The target is a DUF2384 domain-containing protein from an Acidobacteriota bacterium, and the binder is a minibinder of 92 residues. The structures and the shifts in binding described here are computed: a model predicts each complex and rates its interface, and nothing has been measured. Whether any of these designs binds in reality is unknown.

Target sequence: MAIVSEKEKSTAQRKYTIKTLLGVETTNNLKLAKAVEAGFSFDALERLGKSTGLSLERLRVAMRITPRTLTRRRKQRKLSPEESDRLVSVSRLLAQTFELFEGNKESGMRWVTSPNRALNGQSPLEVAATETGAREVENLIGRLEHGVFT
Starting binder sequence: MLTLDFKVDGKSYRADIWPISNDKAIAQVYNIDKDYKPLMQTKVPVRDMKKSKDGKPTGYFDIEFLDEDGDLVRVTLHQDGDKLTLVKASSQ

In silico complex, binder last:
Amino acid sequence: MAIVSEKEKSTAQRKYTIKTLLGVETTNNLKLAKAVEAGFSFDALERLGKSTGLSLERLRVAMRITPRTLTRRRKQRKLSPEESDRLVSVSRLLAQTFELFEGNKESGMRWVTSPNRALNGQSPLEVAATETGAREVENLIGRLEHGVFT
Amino acid sequence: MLTLDFKVDGKSYRADIWPISNDKAIAQVYNIDKDYKPLMQTKVPVRDMKKSKDGKPTGYFDIEFLDEDGDLVRVTLHQDGDKLTLVKASSQ
Repeated sequence: MAIVSEKEKSTAQRKYTIKTLLGVETTNNLKLAKAVEAGFSFDALERLGKSTGLSLERLRVAMRITPRTLTRRRKQRKLSPEESDRLVSVSRLLAQTFELFEGNKESGMRWVTSPNRALNGQSPLEVAATETGAREVENLIGRLEHGVFT
Repeated sequence: MLTLDFKVDGKSYRADIWPISNDKAIAQVYNIDKDYKPLMQTKVPVRDMKKSKDGKPTGYFDIEFLDEDGDLVRVTLHQDGDKLTLVKASSQ
């Protein structure tokens, strides 16, 4: 008898929140907004890559950061407020994906990085690079989680 | 991801299955004949999940959706490792 599934889901789901992905103490939106205004450390971006297995190249594309800007930010060890807001947005997408996949990191990461016909052949991560696209991916996640929502 | 193109009553569909756990998967079904128009997108239960020594699952997915005419289509798909096959279909 497999008794592990309830505990396994709960534990795995808690591993992949905005708090744990970014290494911040809170998911309170007002405190996150202040952190964004101050600019996240570049370490937060590296932590996200390490936690998810996404390369910095994949992350910079998702955040719409040029290769030259990424090189500068790596040396400066600080993201701009705008880049930090995009980092929070990407982290929110990933947290929502891991919740959808009930904490299964491998399945969630495969889904979020793979072409999806519901998104015209783009991956969720690619679509979410714009705010409009991120909203569409959030709507797709909602439909998948709870059936059809319009 | 597992994918299968299949036919029911001469109409062509694609199912994409994204495993979540031993108990659930995401299913997305598309109408091939209408440029892959989405027909359903939801979590579905996995029935009779078993694990092989290779760690690859076997199990069944029961999927329902409406076709282009509004008729209910029911299919059962079987996963055997990396392969997905149609094992039951009806339309009404």

In the predicted complex, the binder lays strands 2, 3 and 4 against a surface built from the target's helices and the loops beside them. On strand 2, W18 packs on the target's F101, R110, W111 and S114, while I20 packs on F101 and E102. The backbones of P19 and I20 hydrogen-bond to the target's S107 and N104. On strand 3, K24 forms a salt bridge with E102, I26 packs on L100, F101 and L144, and Y30 packs on R117. On strand 4, K43 packs on L100, hydrogen-bonds to its backbone, and forms salt bridges with E102 and E145. One awkward spot is the binder's R14, which sits close to the target's R117, a like charge.

Each variant below is compared with the reference, meaning the best design so far. A mutation is carried forward only when its variant is predicted to bind better, and that variant then becomes the new reference. Try to answer each question before reading on.

### Variant 1: I20A

Residue 20 of the binder is on strand 2, facing the target's F101 and E102. Sort I20→A into one of three bins: stronger binder, weaker binder, or no change.

Prediction: weaker binder. I20→A is not kept. I20 packs on both F101 and E102 of the target; A20 keeps F101 and the backbone hydrogen bond to N104 but loses E102. Nearby, the binder's K24 loses its salt bridge with E102, and D23 now sits close to that same acid, like charge near like charge. A likely reason is that alanine's small side chain covers too little of the surface.

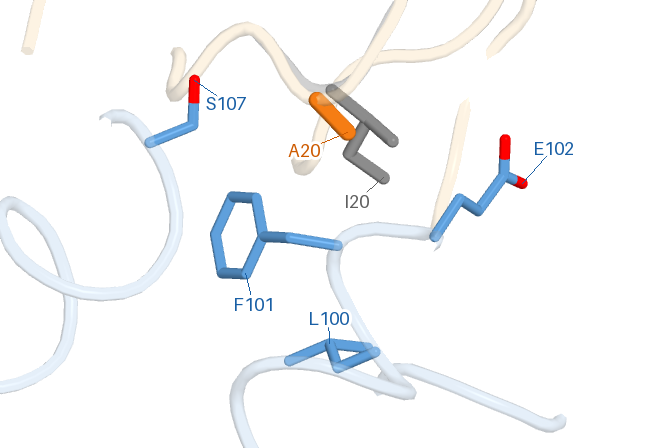
I20→A with the target's L100, F101, E102 and S107; the old side chain is gray, the new one orange and the target's residues blue. In every panel, a dashed line is a polar contact in that particular model; some don't hold up in repeat predictions, and the text doesn't count them.

### Variant 2: I26V

Residue 26 is on strand 3, against the target's L100, F101 and L144. When comparing I26→V with the reference, is binding to the target improved?

Prediction: no, binding is on a par. I26→V is not carried forward. V26 packs on the same three target residues as I26. The binder's Q41 gains a hydrogen bond to the target's R143, yet the overall prediction hardly moves. Valine is slightly smaller but just as nonpolar, which probably explains why this greasy patch accepts it.

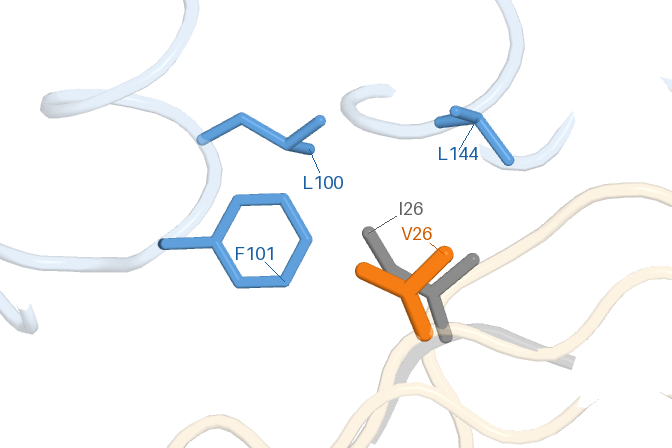
I26→V with the target's L100, F101 and L144.

### Variant 3: S21N

Residue 21 is on strand 2, where the serine makes only marginal contact with the target's E102. Would you keep the S21→N variant or drop it?

Prediction: keep it; binding improves. S21→N is carried forward, and the variant becomes the reference. N21 makes a hydrogen bond to the target's E102 that S21 does not. The gain plausibly comes from asparagine's larger polar side chain, which can engage the acid.

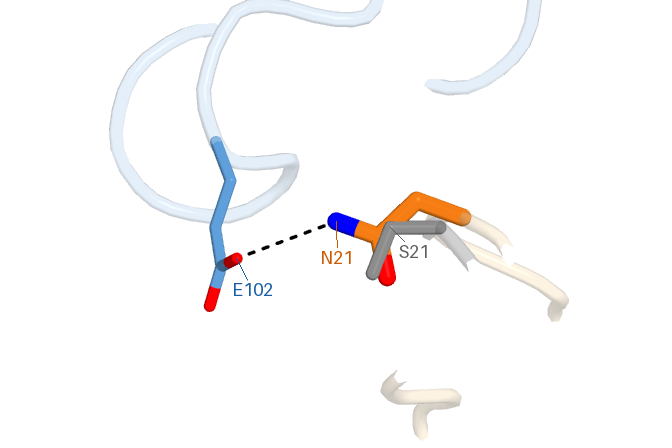
S21→N with the target's E102.

### Variant 4: W18F

Residue 18 is on strand 2. In the current reference, W18 packs on the target's F101, W111 and S114. Evaluate the effect of W18→F on the affinity of the binder for the target.

Prediction: affinity decreases, and W18→F is dropped. F18 still packs on F101 and W111 and picks up R110, but loses S114. Elsewhere, the binder's Q28 gains a hydrogen bond to W111, while K43 loses both its packing on the target's L100 and its hydrogen bond to that residue's backbone. Phenylalanine is aromatic but smaller than tryptophan, so it probably fills this site less well.

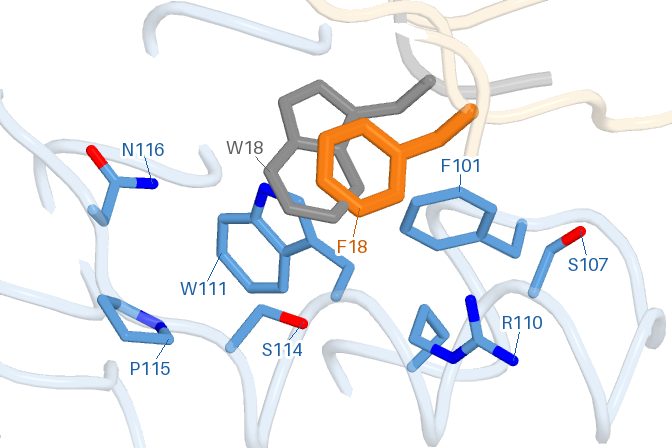
W18→F with the target's F101, S107, R110, W111, S114, P115 and N116.

### Variant 5: K24E

Residue 24 is on strand 3, where the lysine packs on the target's E102 and forms a salt bridge with it. Predict the direction in which K24→E shifts affinity for the target.

Prediction: downward; affinity likely drops. K24→E is not kept. The salt bridge disappears, leaving E24 close to E102, acid beside acid. The binder's N21 also loses its hydrogen bond to E102. Repulsion between two negative charges is the likely cause.

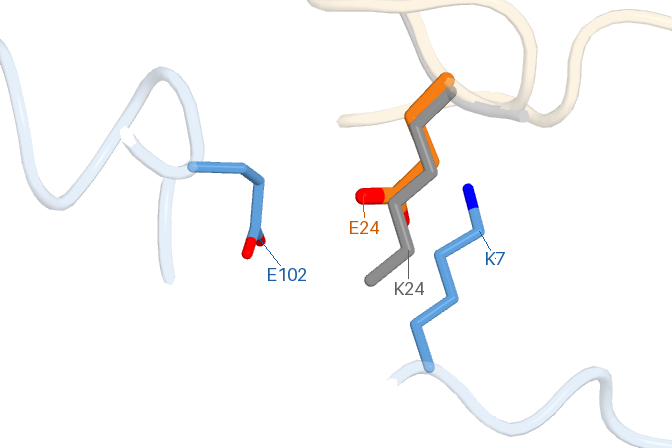
K24→E with the target's K7 and E102.

### Variant 6: K43W

Residue 43 is on strand 4, where the lysine reaches the target's L100, E102, L144 and E145. How does the K43→W variant stack up against the reference on binding?

Prediction: far behind it. K43→W is dropped. W43 still packs on L100, but the hydrogen bond to L100's backbone, the salt bridges with E102 and E145, and the backbone pairing with L144 are all gone. Tryptophan carries no charge, so it cannot answer the two acids, and that probably accounts for much of the loss.

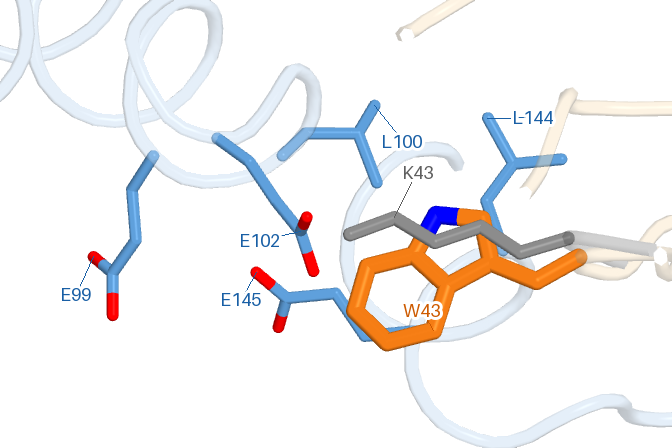
K43→W with the target's E99, L100, E102, L144 and E145.

### Variant 7: Q41N

Residue 41 is on strand 4, where the glutamine makes only slight contact with several target residues, R143 and L144 among them. Sort Q41→N into one of three bins: stronger binder, weaker binder, or no change.

Prediction: weaker binder. The reference keeps Q41. N41 actually packs on the target's L144, a contact Q41 makes only marginally. The contacts therefore do not explain the decline.

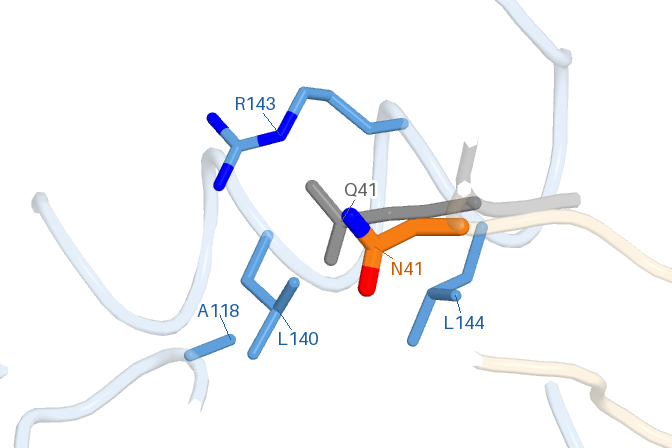
Q41→N with the target's A118, L140, R143 and L144.

### Variant 8: K24R with Y30F

Two mutations on strand 3 are made together: K24→R, beside the target's E102, and Y30→F, beside R117. Compared with the reference, does the K24→R, Y30→F version have improved binding?

Prediction: yes, binding has improved. Both mutations are carried forward in the new reference. R24 keeps the salt bridge with E102, though it packs there less closely than K24. F30 still packs on R117 and adds A118. The backbone of I20 also gains a hydrogen bond to the target's S107. Arginine preserves the positive charge and phenylalanine the aromatic ring, but nothing here separates their shares of the gain.

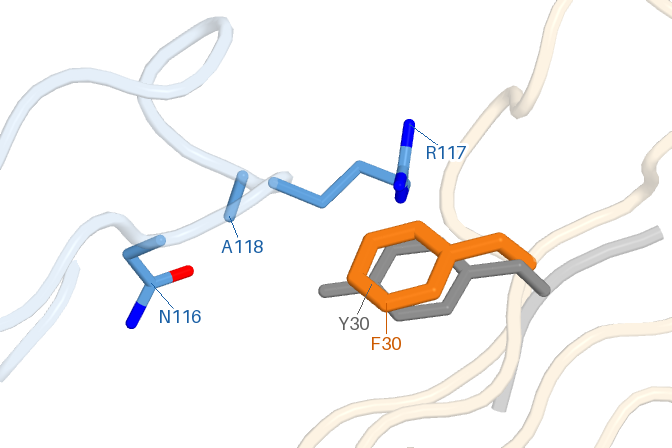
Y30→F with the target's N116, R117 and A118.

### Variant 9: W18Y

Back on strand 2, W18 is replaced by the other common aromatic. Would you keep the W18→Y variant or drop it?

Prediction: drop it; binding suffers badly. Y18 packs on the target's F101 and W111 but loses S114, and the backbone of I20 loses its hydrogen bond to S107. Tyrosine is smaller than tryptophan and carries a polar hydroxyl, which may suit this largely aromatic pocket poorly. W18 stays in the reference.

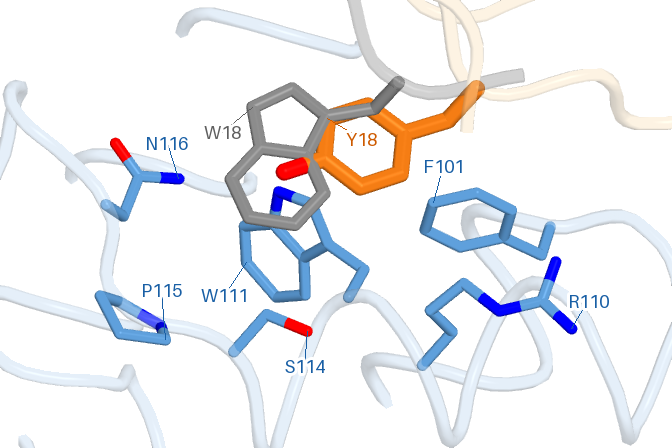
W18→Y with the target's F101, R110, W111, S114, P115 and N116.

### Variant 10: I20L

At strand 2's residue 20, isoleucine packs on the target's F101 and E102, and its backbone hydrogen-bonds to N104 and S107. Evaluate the effect of I20→L on the affinity of the binder for the target.

Prediction: affinity decreases sharply, so I20→L is dropped. L20 keeps F101 and the backbone bond to N104 but loses E102 and the backbone bond to S107. New packing of W18 on R110 and of Q41 on L144 does not make up for it. Leucine and isoleucine match in size and are both nonpolar, so the difference may lie in the shape of the side chain.

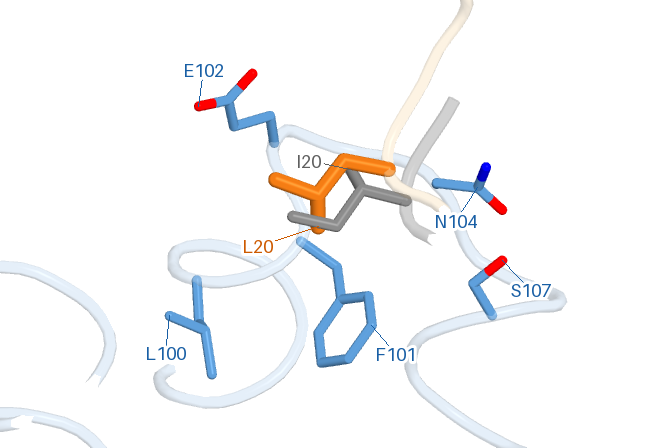
I20→L with the target's L100, F101, E102, N104 and S107.

### Variant 11: K43R

On strand 4, this mutation swaps one positive residue for another near the target's E102 and E145. Predict the direction in which K43→R shifts affinity for the target.

Prediction: downward; affinity likely drops. The reference keeps K43. R43 retains the packing on L100, the hydrogen bond to L100's backbone, the salt bridge with E102 and the backbone pairing with L144. It loses the salt bridge with E145. Since the charge is unchanged, arginine's bulkier head group may simply fit less well between the two acids.

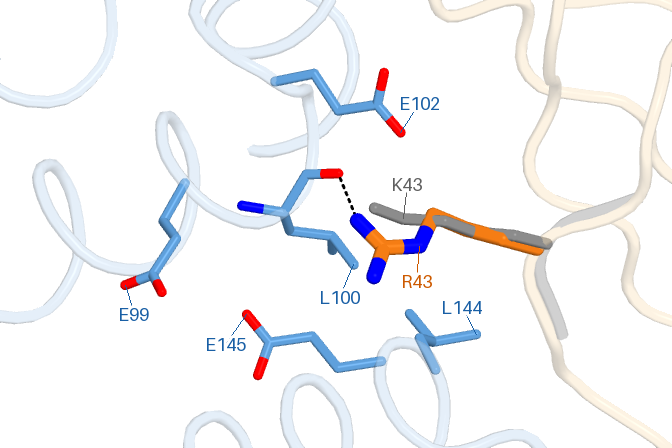
K43→R with the target's E99, L100, E102, L144 and E145.

### Variant 12: Q41N, on the newer reference

The strand 4 mutation Q41→N returns, now alongside N21, R24 and F30. How does this Q41→N variant stack up against the reference on binding?

Prediction: behind it. Q41→N is dropped again. N41 packs on the target's L144, as before, while the backbone of I20 loses its hydrogen bond to S107. That loss may contribute, but the contacts at residue 41 itself still give no clear reason.

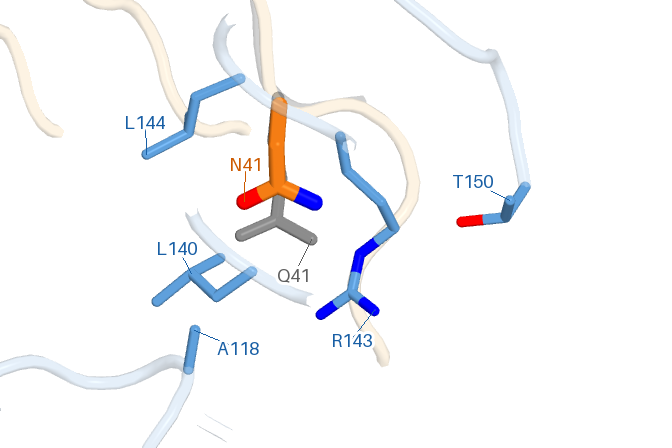
Q41→N with the target's A118, L140, R143, L144 and T150.

### Variant 13: Q41E

The same strand 4 position now receives an acid, close to the target's R143. Sort Q41→E into one of three bins: stronger binder, weaker binder, or no change.

Prediction: stronger binder. Q41→E is carried forward, giving a new reference. E41 packs on R143 and L144, forms a salt bridge with R143, and pairs backbone to backbone with V148. Elsewhere, the binder's D16 gains a salt bridge with R117, while Q28 loses its hydrogen bond to N116. Opposite charges at 41 and R143 are the likeliest source of the gain.

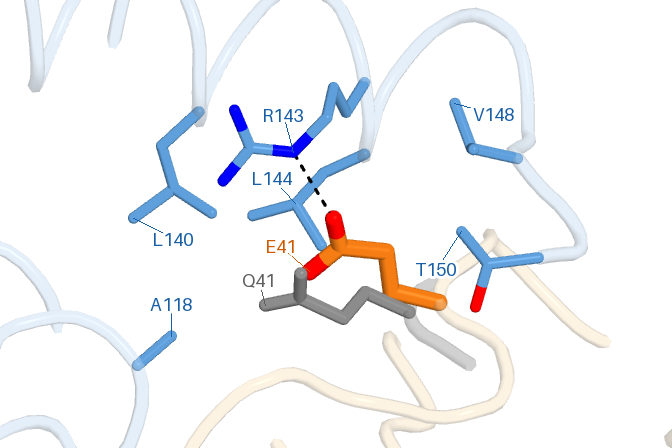
Q41→E with the target's A118, L140, R143, L144, V148 and T150.

### Variant 14: D16E

Residue 16 is on strand 2, where the aspartate forms a salt bridge with the target's R117. When comparing D16→E with the reference, is binding improved?

Prediction: no, binding has declined. D16 stays. E16 has the same charge and keeps the salt bridge with R117, so the listed contacts do not explain the drop. Glutamate's longer side chain may fit less comfortably here.

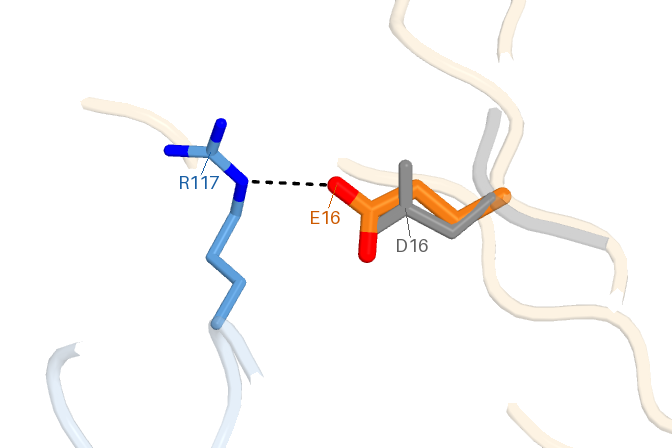
D16→E with the target's R117.

### Variant 15: E41V

On strand 4, the glutamate that pairs with the target's R143 is replaced by a nonpolar residue. Would you keep the E41→V variant or drop it?

Prediction: drop it; binding suffers greatly. V41 packs on L140, R143 and L144, but loses the salt bridge with R143 and the backbone pairing with V148. The binder's D16 also loses its salt bridge with R117, although Q28 regains its hydrogen bond to N116. Valine has no charge to offer R143, and the extra greasy contact apparently cannot compensate.

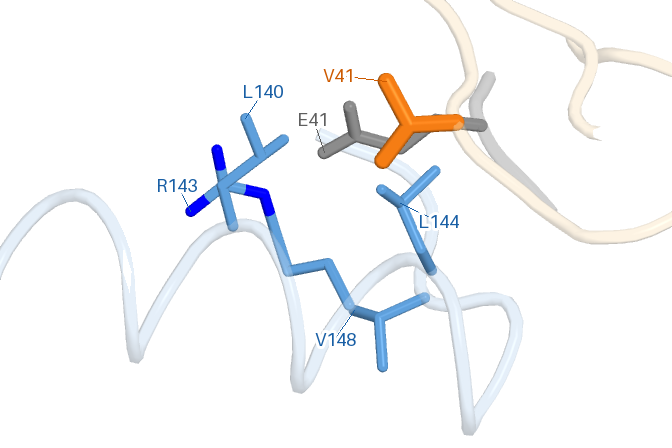
E41→V with the target's L140, R143, L144 and V148.

### Variant 16: K43A

On strand 4, K43→A trims the lysine side chain almost completely. Evaluate the effect of K43→A on the affinity of the binder for the target.

Prediction: affinity decreases by a wide margin, and K43 is retained. A43 keeps only the backbone pairing with L144. The packing on L100, the hydrogen bond to its backbone and the salt bridges with E102 and E145 all vanish. E41 also stops packing on R143 and L144, while Q28 gains a hydrogen bond to N116. Losing both the charge and the reach of lysine is the probable cause.

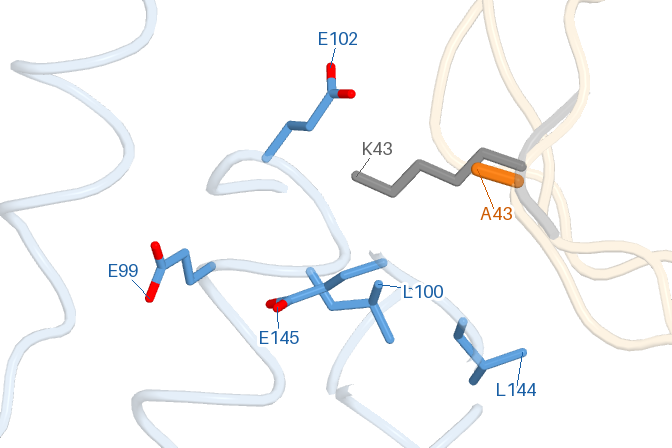
K43→A with the target's E99, L100, E102, L144 and E145.

### Variant 17: M1F with D16S

Two mutations come together: M1→F, in a loop with slight contact to the target's R110 and R117, and D16→S on strand 2. Predict the direction in which the pair shifts affinity for the target.

Prediction: downward; affinity likely drops. Neither mutation is kept. F1 still makes only slight contact, now with R110 alone. S16 has no steady contact, so the salt bridge with R117 is gone. R14 no longer packs on R117, and I20's backbone loses its bond to S107, while Y36 gains packing on A118. Serine's lack of charge may matter, but the two mutations cannot be told apart.

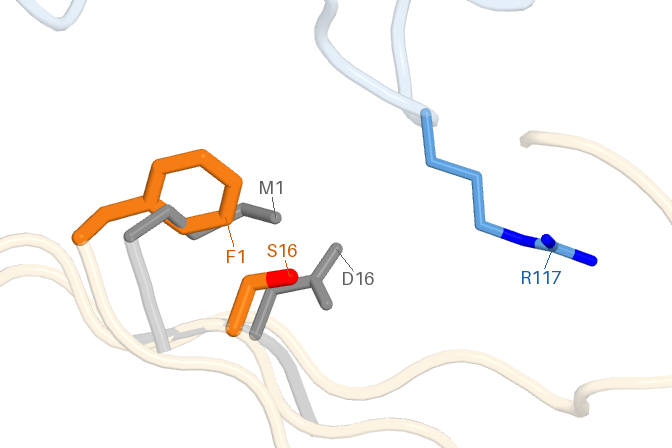
M1→F and D16→S with the target's R117.

### Where the reference ends up

The best design overall is the variant that introduced Q41→E. It carries S21→N, K24→R, Y30→F and Q41→E, and is predicted to bind far better than the starting design.

Final binder sequence: MLTLDFKVDGKSYRADIWPINNDRAIAQVFNIDKDYKPLMETKVPVRDMKKSKDGKPTGYFDIEFLDEDGDLVRVTLHQDGDKLTLVKASSQ

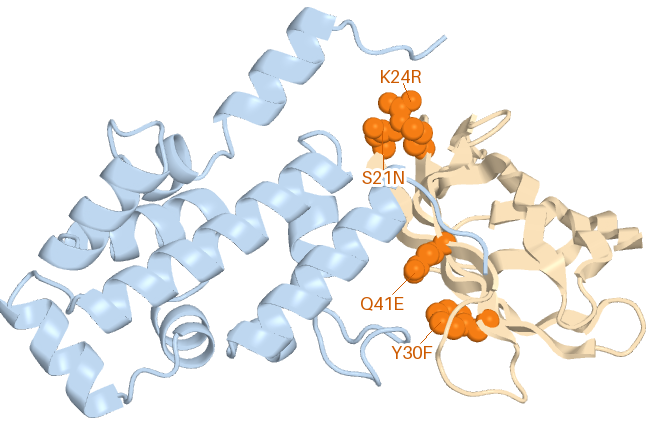
The whole final complex, with the target in pale blue, the binder in pale orange, and the side chains that differ from the start as orange spheres.

### What this target wants from a binder

The predictions favor a greasy, aromatic center ringed by well-matched charges. At 18, keep tryptophan against the target's F101 and W111; phenylalanine and tyrosine both lose ground. At 20, keep isoleucine, since alanine and leucine both fall short. Position 26 is more forgiving: isoleucine and valine come out level.

Around that center, charge matters. Position 43 favors lysine facing E102 and E145; arginine is worse, and the uncharged tryptophan and alanine are far worse. Position 41 favors glutamate opposite R143, ahead of glutamine, with asparagine and valine both setbacks. Position 24 should avoid an acid beside E102. Arginine works there, but it arrived with Y30→F, so its own benefit, like that of phenylalanine at 30, is unproven. Asparagine at 21 adds a useful polar contact to E102.

At 16, aspartate opposite R117 is the best choice seen. Glutamate is worse despite keeping the charge, and serine was tried only alongside M1→F. The broader lesson is to match the target's charges without assuming that any residue of the right charge will do: size and shape appear to count too.